# Fitting a minibinder to the helical face of bacteriohemerythrin

The surface this binder covers on a Xanthomonadaceae bacteriohemerythrin is mostly helical, with valines, alanines and tyrosines lying among charged side chains, many of them arginines. The 90-residue binder meets it with its first and third helices and an N-terminal loop. All structures and outcomes here are computed predictions, not experimental measurements.

Target sequence: MAFFEWTPRLSVGIDSVDRQHRLLINYINELDDAVAQGRGSAVLKGMLERLRNYTRVHFAYEEAMFQVYRYEEANDHAHAHHAFVGMIEDCERRHARGENNVGDELLKYLKSWLSDHILIEDKTYAEVLIPRGAR

Starting binder: EELRFSKEERKQLVADFRDIYTVIKDNLSQHFSPEYRRRVAGMRREDSAYITEILVDKDGTANIRKLLDRIADFANDFLEEDYKERRYRQ

Here is the predicted structure of the unmutated complex.
């Protein structure tokens, strides 16, 4: 059973967004597997870097979509995005300093945050933007 | 209804789209096959031409949605290809 399981409940109804959400969830599950296996420091460093970059790509895409379709709550949504990326970056710095269990701490936060973000904030914008042409 | 953008809005959207492309590109070289790298280079050329069309669109009717779709396809292809490469190596 996956740490973070994709189900149709997580679909926001915009295919481009749903595909990116599924990939992020897959990466979170790979990080969970690596932490559970006790993978080495260099492996975890690379996984954190890749997670940060995938997250940045995904959020940048959503924020571009907000500009194209003129989403009224775009700034509040982007603020939450910035905070989440900043948290991953903080985990990268702490891991580079040799702190233990940074991956475990991040994983507890990631699943809860991303699940709530998708189910509440992303579904909210999808309801507004789909009638405006987002697909 | 087709969305329309002022010249200043088009400039800002183009800058934002270039930022997205740059973030994706910065992750490209580490793990991709030569075939995928050539495909991304081709998409970059196409995107550059399309960005130029948006900047010179005097009627403000540029197909911004089409550019967003191309960026989404590029991002999803990049992320999906990177996921396959890493999973296969594990």
């Amino acid at each position: 059973m996956a740490f973070f399981e994709w189900t149709p409940r997580l679909s926001v109804g915009i295919d481009s967004v749903d595909r990116q959400h599924r990939l992020l969830i897959n990466y979170i599950n790979e990080l969970d597997d690596a932490v559970a296996q006790g993978r080495g420091s260099a492996v975890l460093k690379g996984m954190l870097e890749r997670l940060r970059n995938y997250t940045r790509v995904h959020f940048a895409y959503e924020e571009a979509m907000f500009q194209v379709y003129r989403y009224e709550e775009a700034n509040d949504h982007a603020h939450a995005h910035h905070a989440f990326v900043g948290m991953i970056e903080d985990c990268e710095r702490r891991h580079a300093r040799g702190e233990n269990n940074v991956g475990d701490e991040l994983l507890k936060y990631l699943k809860s945050w991303l699940s709530d973000h998708i189910l509440i904030e992303d579904k909210t914008y999808a309801e507004v933007l789909i009638p405006r042409g987002a697909r | 209804e087709e969305l329309r953008f002022s010249k200043e809005e088009r400039k800002q959207l183009v800058a934002d789209f270039r930022d997205i492309y740059t973030v994706i590109k910065d992750n490209l070289s580490q793990h991709f096959s030569p075939e995928y790298r050539r495909r991304v280079a081709g998409m970059r050329r196409e995107d550059s031409a399309y960005i130029t069309e948006i900047l010179v669109d005097k009627d403000g009717t540029a197909n911004i949605r089409k550019l967003l779709d191309r960026i989404a396809d590029f991002a999803n292809d990049f992320l999906e290809e990177d996921y396959k490469e890493r999973r296969y190596r594990q």

Each variant is made from, and compared with, the best design so far, called the template. Residues belong to the binder unless identified as the target's.

## 1. Positions 64 and 68

Does combining I to V at position 64 with L to G at position 68 enhance binding? No, predicted binding falls sharply. In helix 3, I64 touches target V68, while L68 nestles among target Y61, M65, V68 and Y69. The variant cannot be placed reliably. Glycine probably empties that hydrophobic site and loosens the helix, though the valine may contribute.

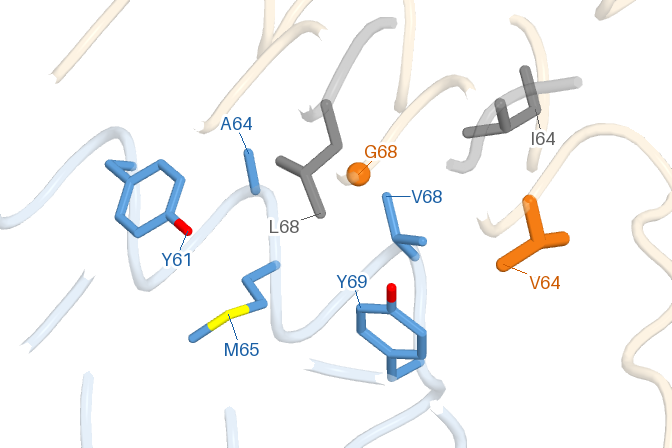
L to G at position 68 and I to V at position 64 near target Y61, M65, V68 and Y69, with old side chains gray, new ones orange and target residues blue. Each close-up shows one of several predicted models, with close polar atoms joined by dashes; the discussion ignores those that don't recur across predictions.

## 2. Position 83

Does Y to P at position 83 strengthen binding? No, modelled binding gets far weaker. Y83 rests against target N26 and E30, hydrogen bonding to the latter. With proline, no dependable arrangement emerges, plausibly because it both removes these contacts and disrupts helix 3.

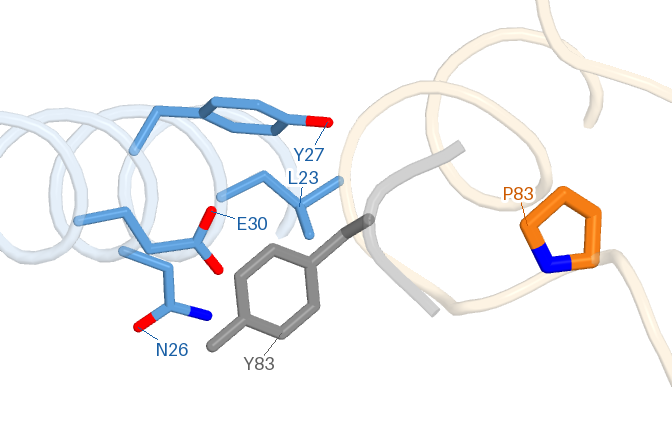
Y to P at position 83, overlaid on the template's pose near target N26 and E30.

## 3. Positions 79 and 83

Do L to V at position 79 and Y to F at position 83 push affinity up or down? Far down, in the prediction. L79 contacts target Q20, L23 and Y54, and Y83 hydrogen bonds to target E30, but the variant's placement is uncertain. Valine is shorter and less comfortable in helices, and phenylalanine lacks the hydroxyl, so either could be responsible.

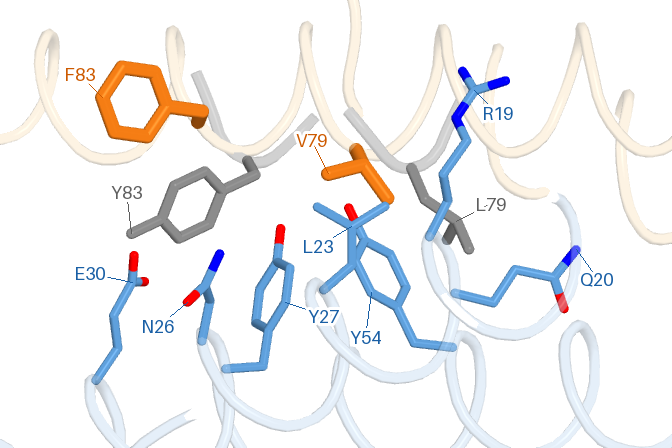
L to V at position 79 and Y to F at position 83, overlaid on the template's pose near target L23, E30 and Y54.

## 4. Positions 2 and 85

After E to D at position 2 and E to N at position 85, does the binder attach better? Yes, it is predicted to, and both mutations enter the template. Neither position steadily touches the target, before or after. Elsewhere, N76 gains a hydrogen bond to the backbone of target S16, while D82 loses target Y54. The contacts offer no clear explanation.

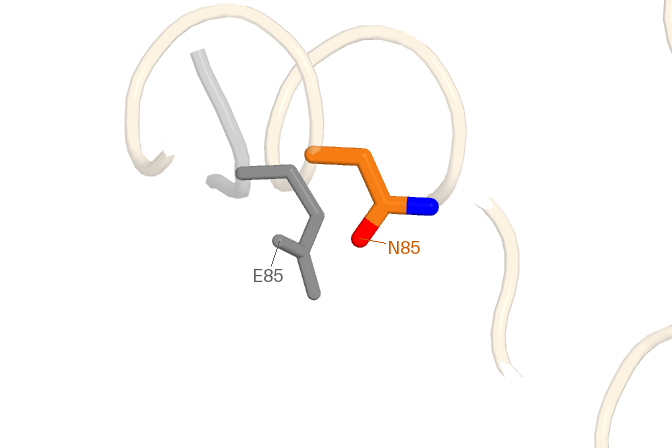
E to N at position 85, with no target residue close enough to draw.

## 5. Positions 3, 64 and 86

True or false: with L to K at position 3, I to A at position 64 and R to W at position 86, the binder binds less well? False; predicted binding improves, and all three are kept. K3, like L3, only grazes the target, and position 64 loosens its contact with target V68. R86 lies against target R50, a like charge, whereas W86 spreads across target Y27, E30, G46, M47 and R50. D82 also gains a salt bridge to target R50. Trading repulsion for broad packing probably helps, although tryptophan is not tested alone.

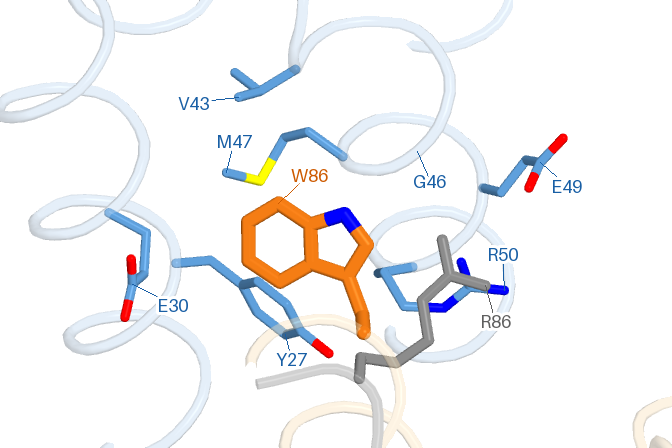
R to W at position 86, near target Y27, E30, M47 and R50.

## 6. Positions 27, 80 and 82

Do N to E at position 27, E to P at position 80 and D to N at position 82 enhance binding? No, they greatly reduce computed binding. N27 only brushes target N53, but E80 and D82 form salt bridges with target R19 and R50, respectively. Removing both charges while putting proline in helix 3 may explain why no convincing complex forms.

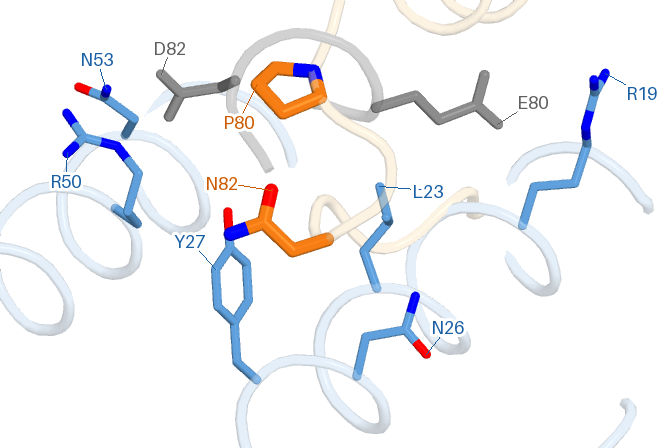
D to N at position 82 and E to P at position 80, overlaid on the template's pose near target R19 and R50.

## 7. Position 5

Does F to D at position 5 strengthen binding? No, predicted binding stays about the same, and F5 remains. The ring lies against target V68 and R70, while aspartate forms a salt bridge with that arginine. This may offset the lost packing and R4's lost backbone hydrogen bond to target R70.

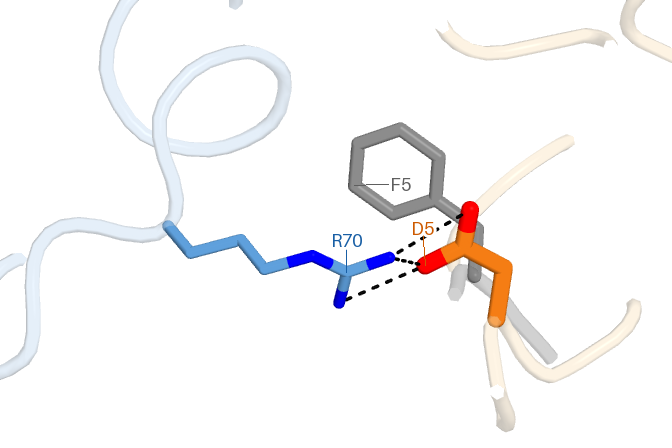
F to D at position 5 beside target R70, with the old binder overlaid on the new pose.

## 8. Positions 68, 79 and 86

Which way does affinity move with L to P at position 68, L to F at position 79 and W to N at position 86? Steeply down, by prediction. The old side chains pack along the site, L68 around target Y61, L79 around target Y54 and W86 around target Y27. The variant has no trustworthy placement. A helix-breaking proline and the missing tryptophan are both plausible causes, and phenylalanine's share is unknown.

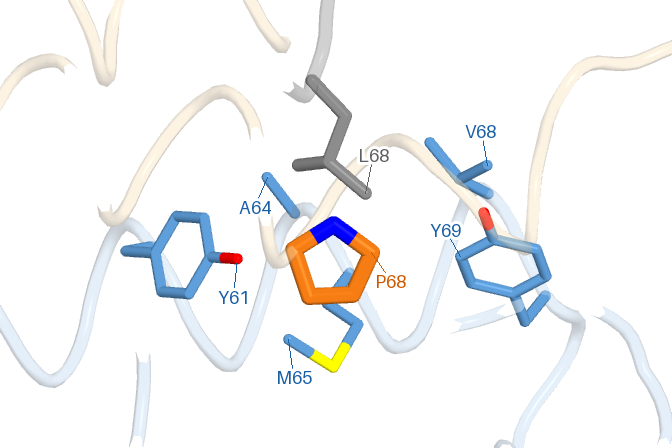
L to P at position 68, overlaid on the template's pose near target Y61, M65 and V68.

## 9. Positions 5, 17 and 78

Does the binder attach better after F to K at position 5, F to Y at position 17 and F to K at position 78? No, it is expected to attach far less well. F5 touches target V68 and R70, F17 target A64, and F78 target N53 and V57. The binder shifts, and none of the replacements holds a contact. Added positive charge and lost hydrophobic packing may both hurt.

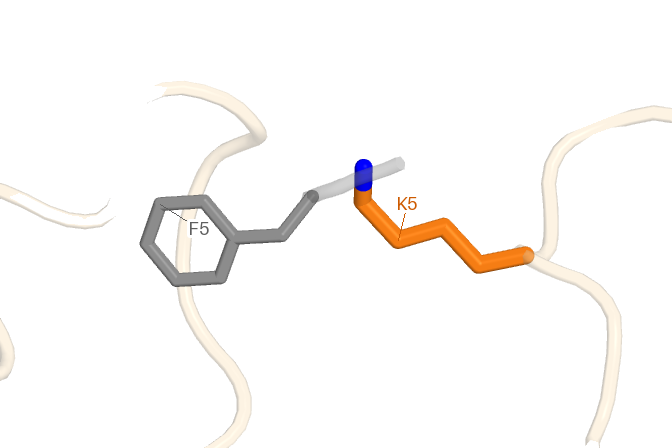
F to K at position 5, with the old binder overlaid on the new pose and no target residue close enough to draw.

## 10. Positions 23 and 86

True or false: with V to E at position 23 and W to Y at position 86, the binder falls behind the template? True, modelled binding is weaker. E23 keeps valine's contacts with target R56 and V57 and adds a salt bridge to the arginine. However, the smaller Y86 misses target G46, and F78 and L79 lose target V57. The lost packing may outweigh the new charge pair.

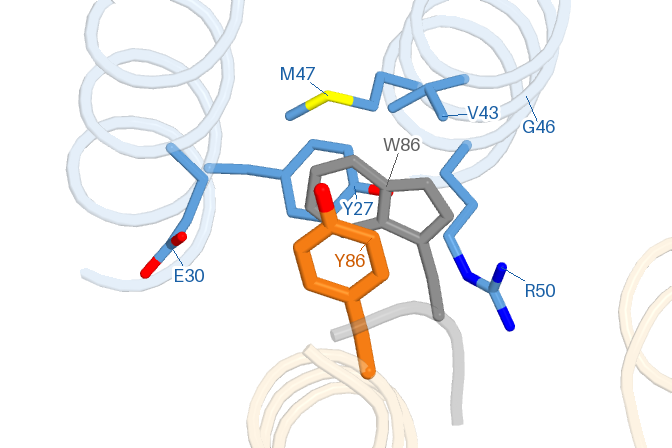
W to Y at position 86, near target Y27, G46, M47 and R50.

## 11. Positions 72 and 87

Does pairing A to E at position 72 with R to K at position 87 enhance binding? No, predicted binding drops a long way. A72 sits against target Y61 and R87 against target E30, and both contacts vanish as the binder shifts. Glutamate may be too large and charged for alanine's place, though the two effects are not separated.

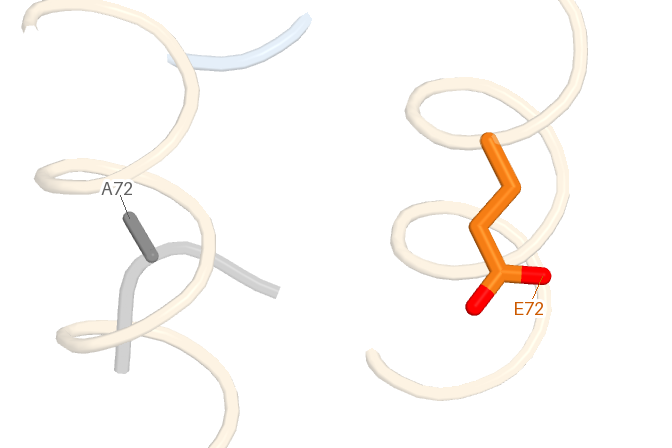
A to E at position 72, with the old binder overlaid on the new pose and no target residue close enough to draw.

## 12. Positions 5, 27 and 68

Do F to L at position 5, N to T at position 27 and L to M at position 68 strengthen binding? No, computed binding gets weaker. T27 gains a hydrogen bond to target N53, but L5 only skims the surface, and M68 loses target V68 and Y69. Thinner coverage of that hydrophobic patch is a likely cause.

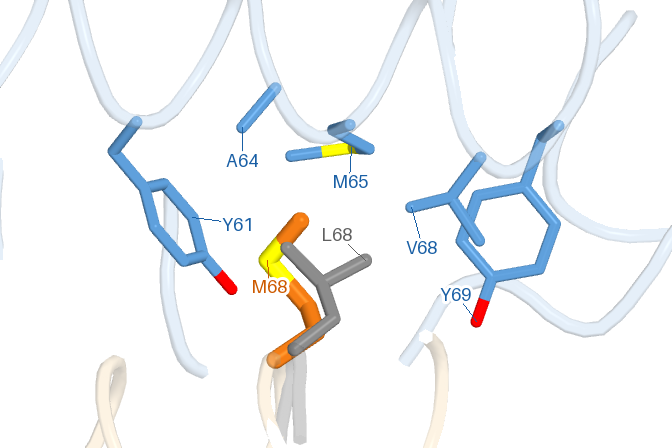
L to M at position 68, near target Y61, M65, V68 and Y69.

## 13. Positions 13 and 19

Do L to M at position 13 and D to K at position 19 send affinity up or down? Up, in the prediction, and both join the template. M13 retains leucine's contacts with target Q67 and V68. K19 reaches target A60, whereas aspartate has no steady partner. Either lysine's reach and charge or methionine's flexible fit could help.

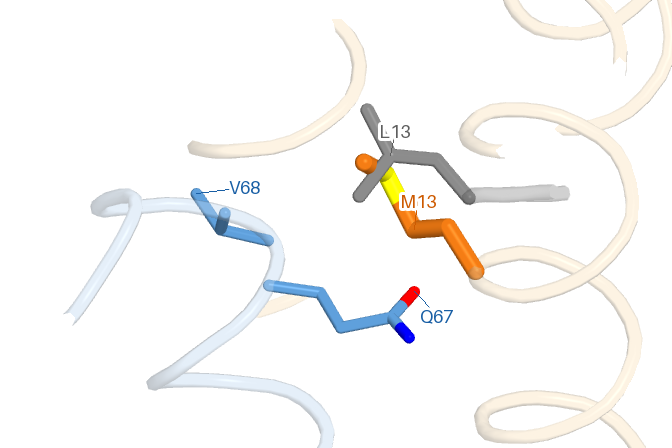
L to M at position 13, beside target Q67 and V68.

## 14. Position 79

After L to Y at position 79, does the binder attach better than before? Yes, modelled attachment improves, and Y79 is carried forward. Tyrosine keeps target Y54 and V57 but gives up target Q20 and L23. Elsewhere, F17 gains target V68 and N27 hydrogen bonds to target N53, while F78 and E80 lose packing. Helix 1 may sit better, but these mixed changes leave the cause open.

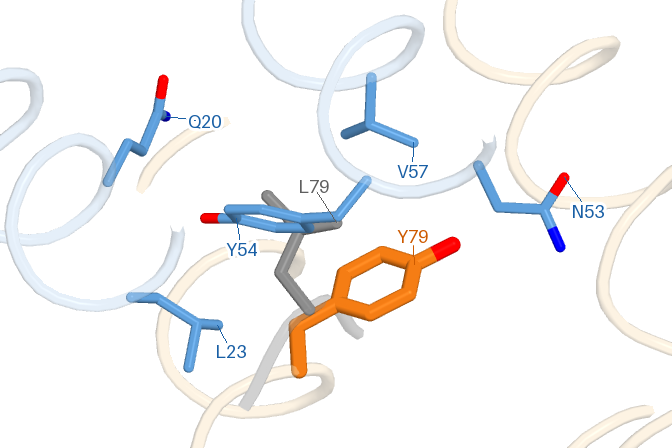
L to Y at position 79, near target Q20, L23, Y54 and V57.

## 15. Position 3

True or false: with K to I at position 3, the binder no longer matches the template? True, it is predicted to bind less well. K3 lies along target R70 and makes a backbone hydrogen bond to it, while I3 hardly reaches it. The branched side chain may reshape the loop, and hydrogen bonds from N27 and N76 also disappear.

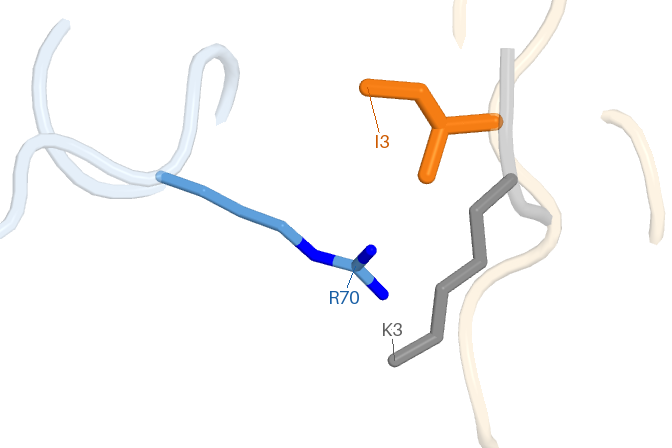
K to I at position 3 beside target R70, with the old binder overlaid on the new pose.

## 16. Positions 5 and 65

Do F to L at position 5 and R to S at position 65 enhance binding? No, they reduce predicted binding. R65 leans on target Y69 and hydrogen bonds to the backbone of target R132, while the short serine makes only glancing contacts. L5 loses the ring's packing against target V68 and R70. Either loss could matter.

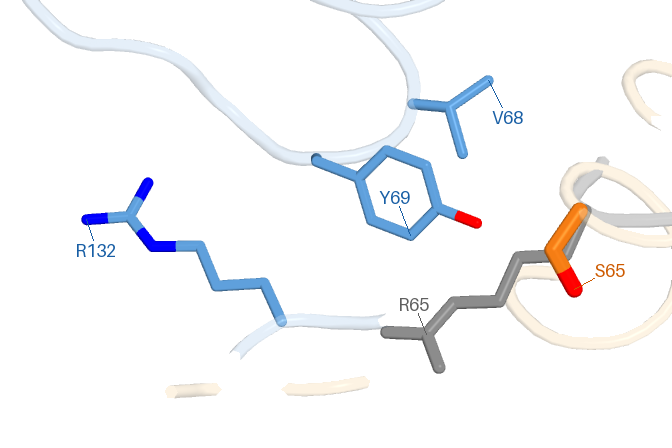
R to S at position 65, near target V68, Y69 and R132.

## 17. Position 16

Does D to V at position 16 strengthen binding? No, modelled binding weakens. Valine keeps aspartate's contact with target A64 and adds target E63, while I20 loses target Y61. The contacts do not clearly account for the decline.

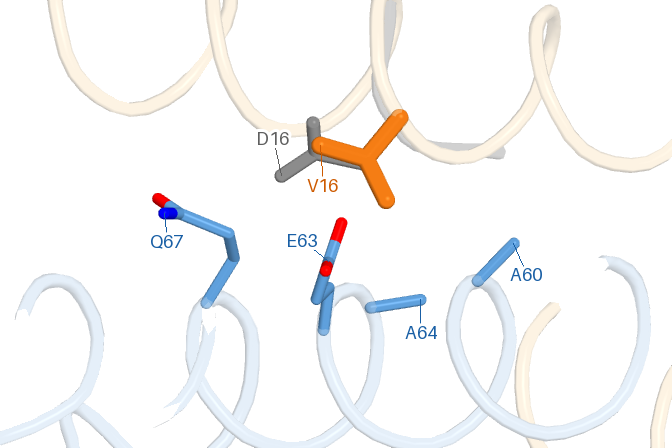
D to V at position 16, near target A60, E63, A64 and Q67.

## What this target wants

The best design is variant 14, which combines the mutations of variants 4, 5, 13 and 14 and is predicted to bind far better than the start.

Final binder: EDKRFSKEERKQMVADFRKIYTVIKDNLSQHFSPEYRRRVAGMRREDSAYITEILVDKDGTANARKLLDRIADFANDFYEEDYKNWRYRQ

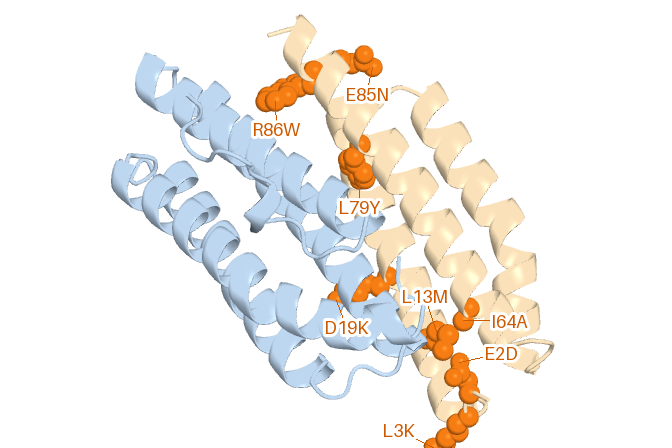
The final complex, with the target pale blue, the binder pale orange and side chains that differ from the start as orange spheres.

The predictions favor an unbroken helix 3 carrying much of the packing. That means leucine at position 68 in the hydrophobic patch around target M65 and V68, a small alanine at 72 against target Y61, and aromatics farther along: Y79 on target Y54 and V57, Y83 hydrogen bonding to target E30, and W86 spanning target Y27, M47 and R50. Helix 1 adds hydrophobic contacts through M13, F17, I20 and V23.

Around this packing, the favored design complements the target's charges. E9 pairs with target R70, D69 with target R135, D77 and E80 with target R19, and D82 with target R50, while K19 and R87 meet target E63 and E30. In the loop, position 5 accepts phenylalanine or aspartate, and position 3 prefers lysine to isoleucine.

The predictions argue against proline in helix 3 and valine at position 16. Less certainly, because the mutations come in groups, they also discourage replacing L68, shrinking R65 or W86, putting glutamate at 72, and swapping interface phenylalanines for lysine or leucine.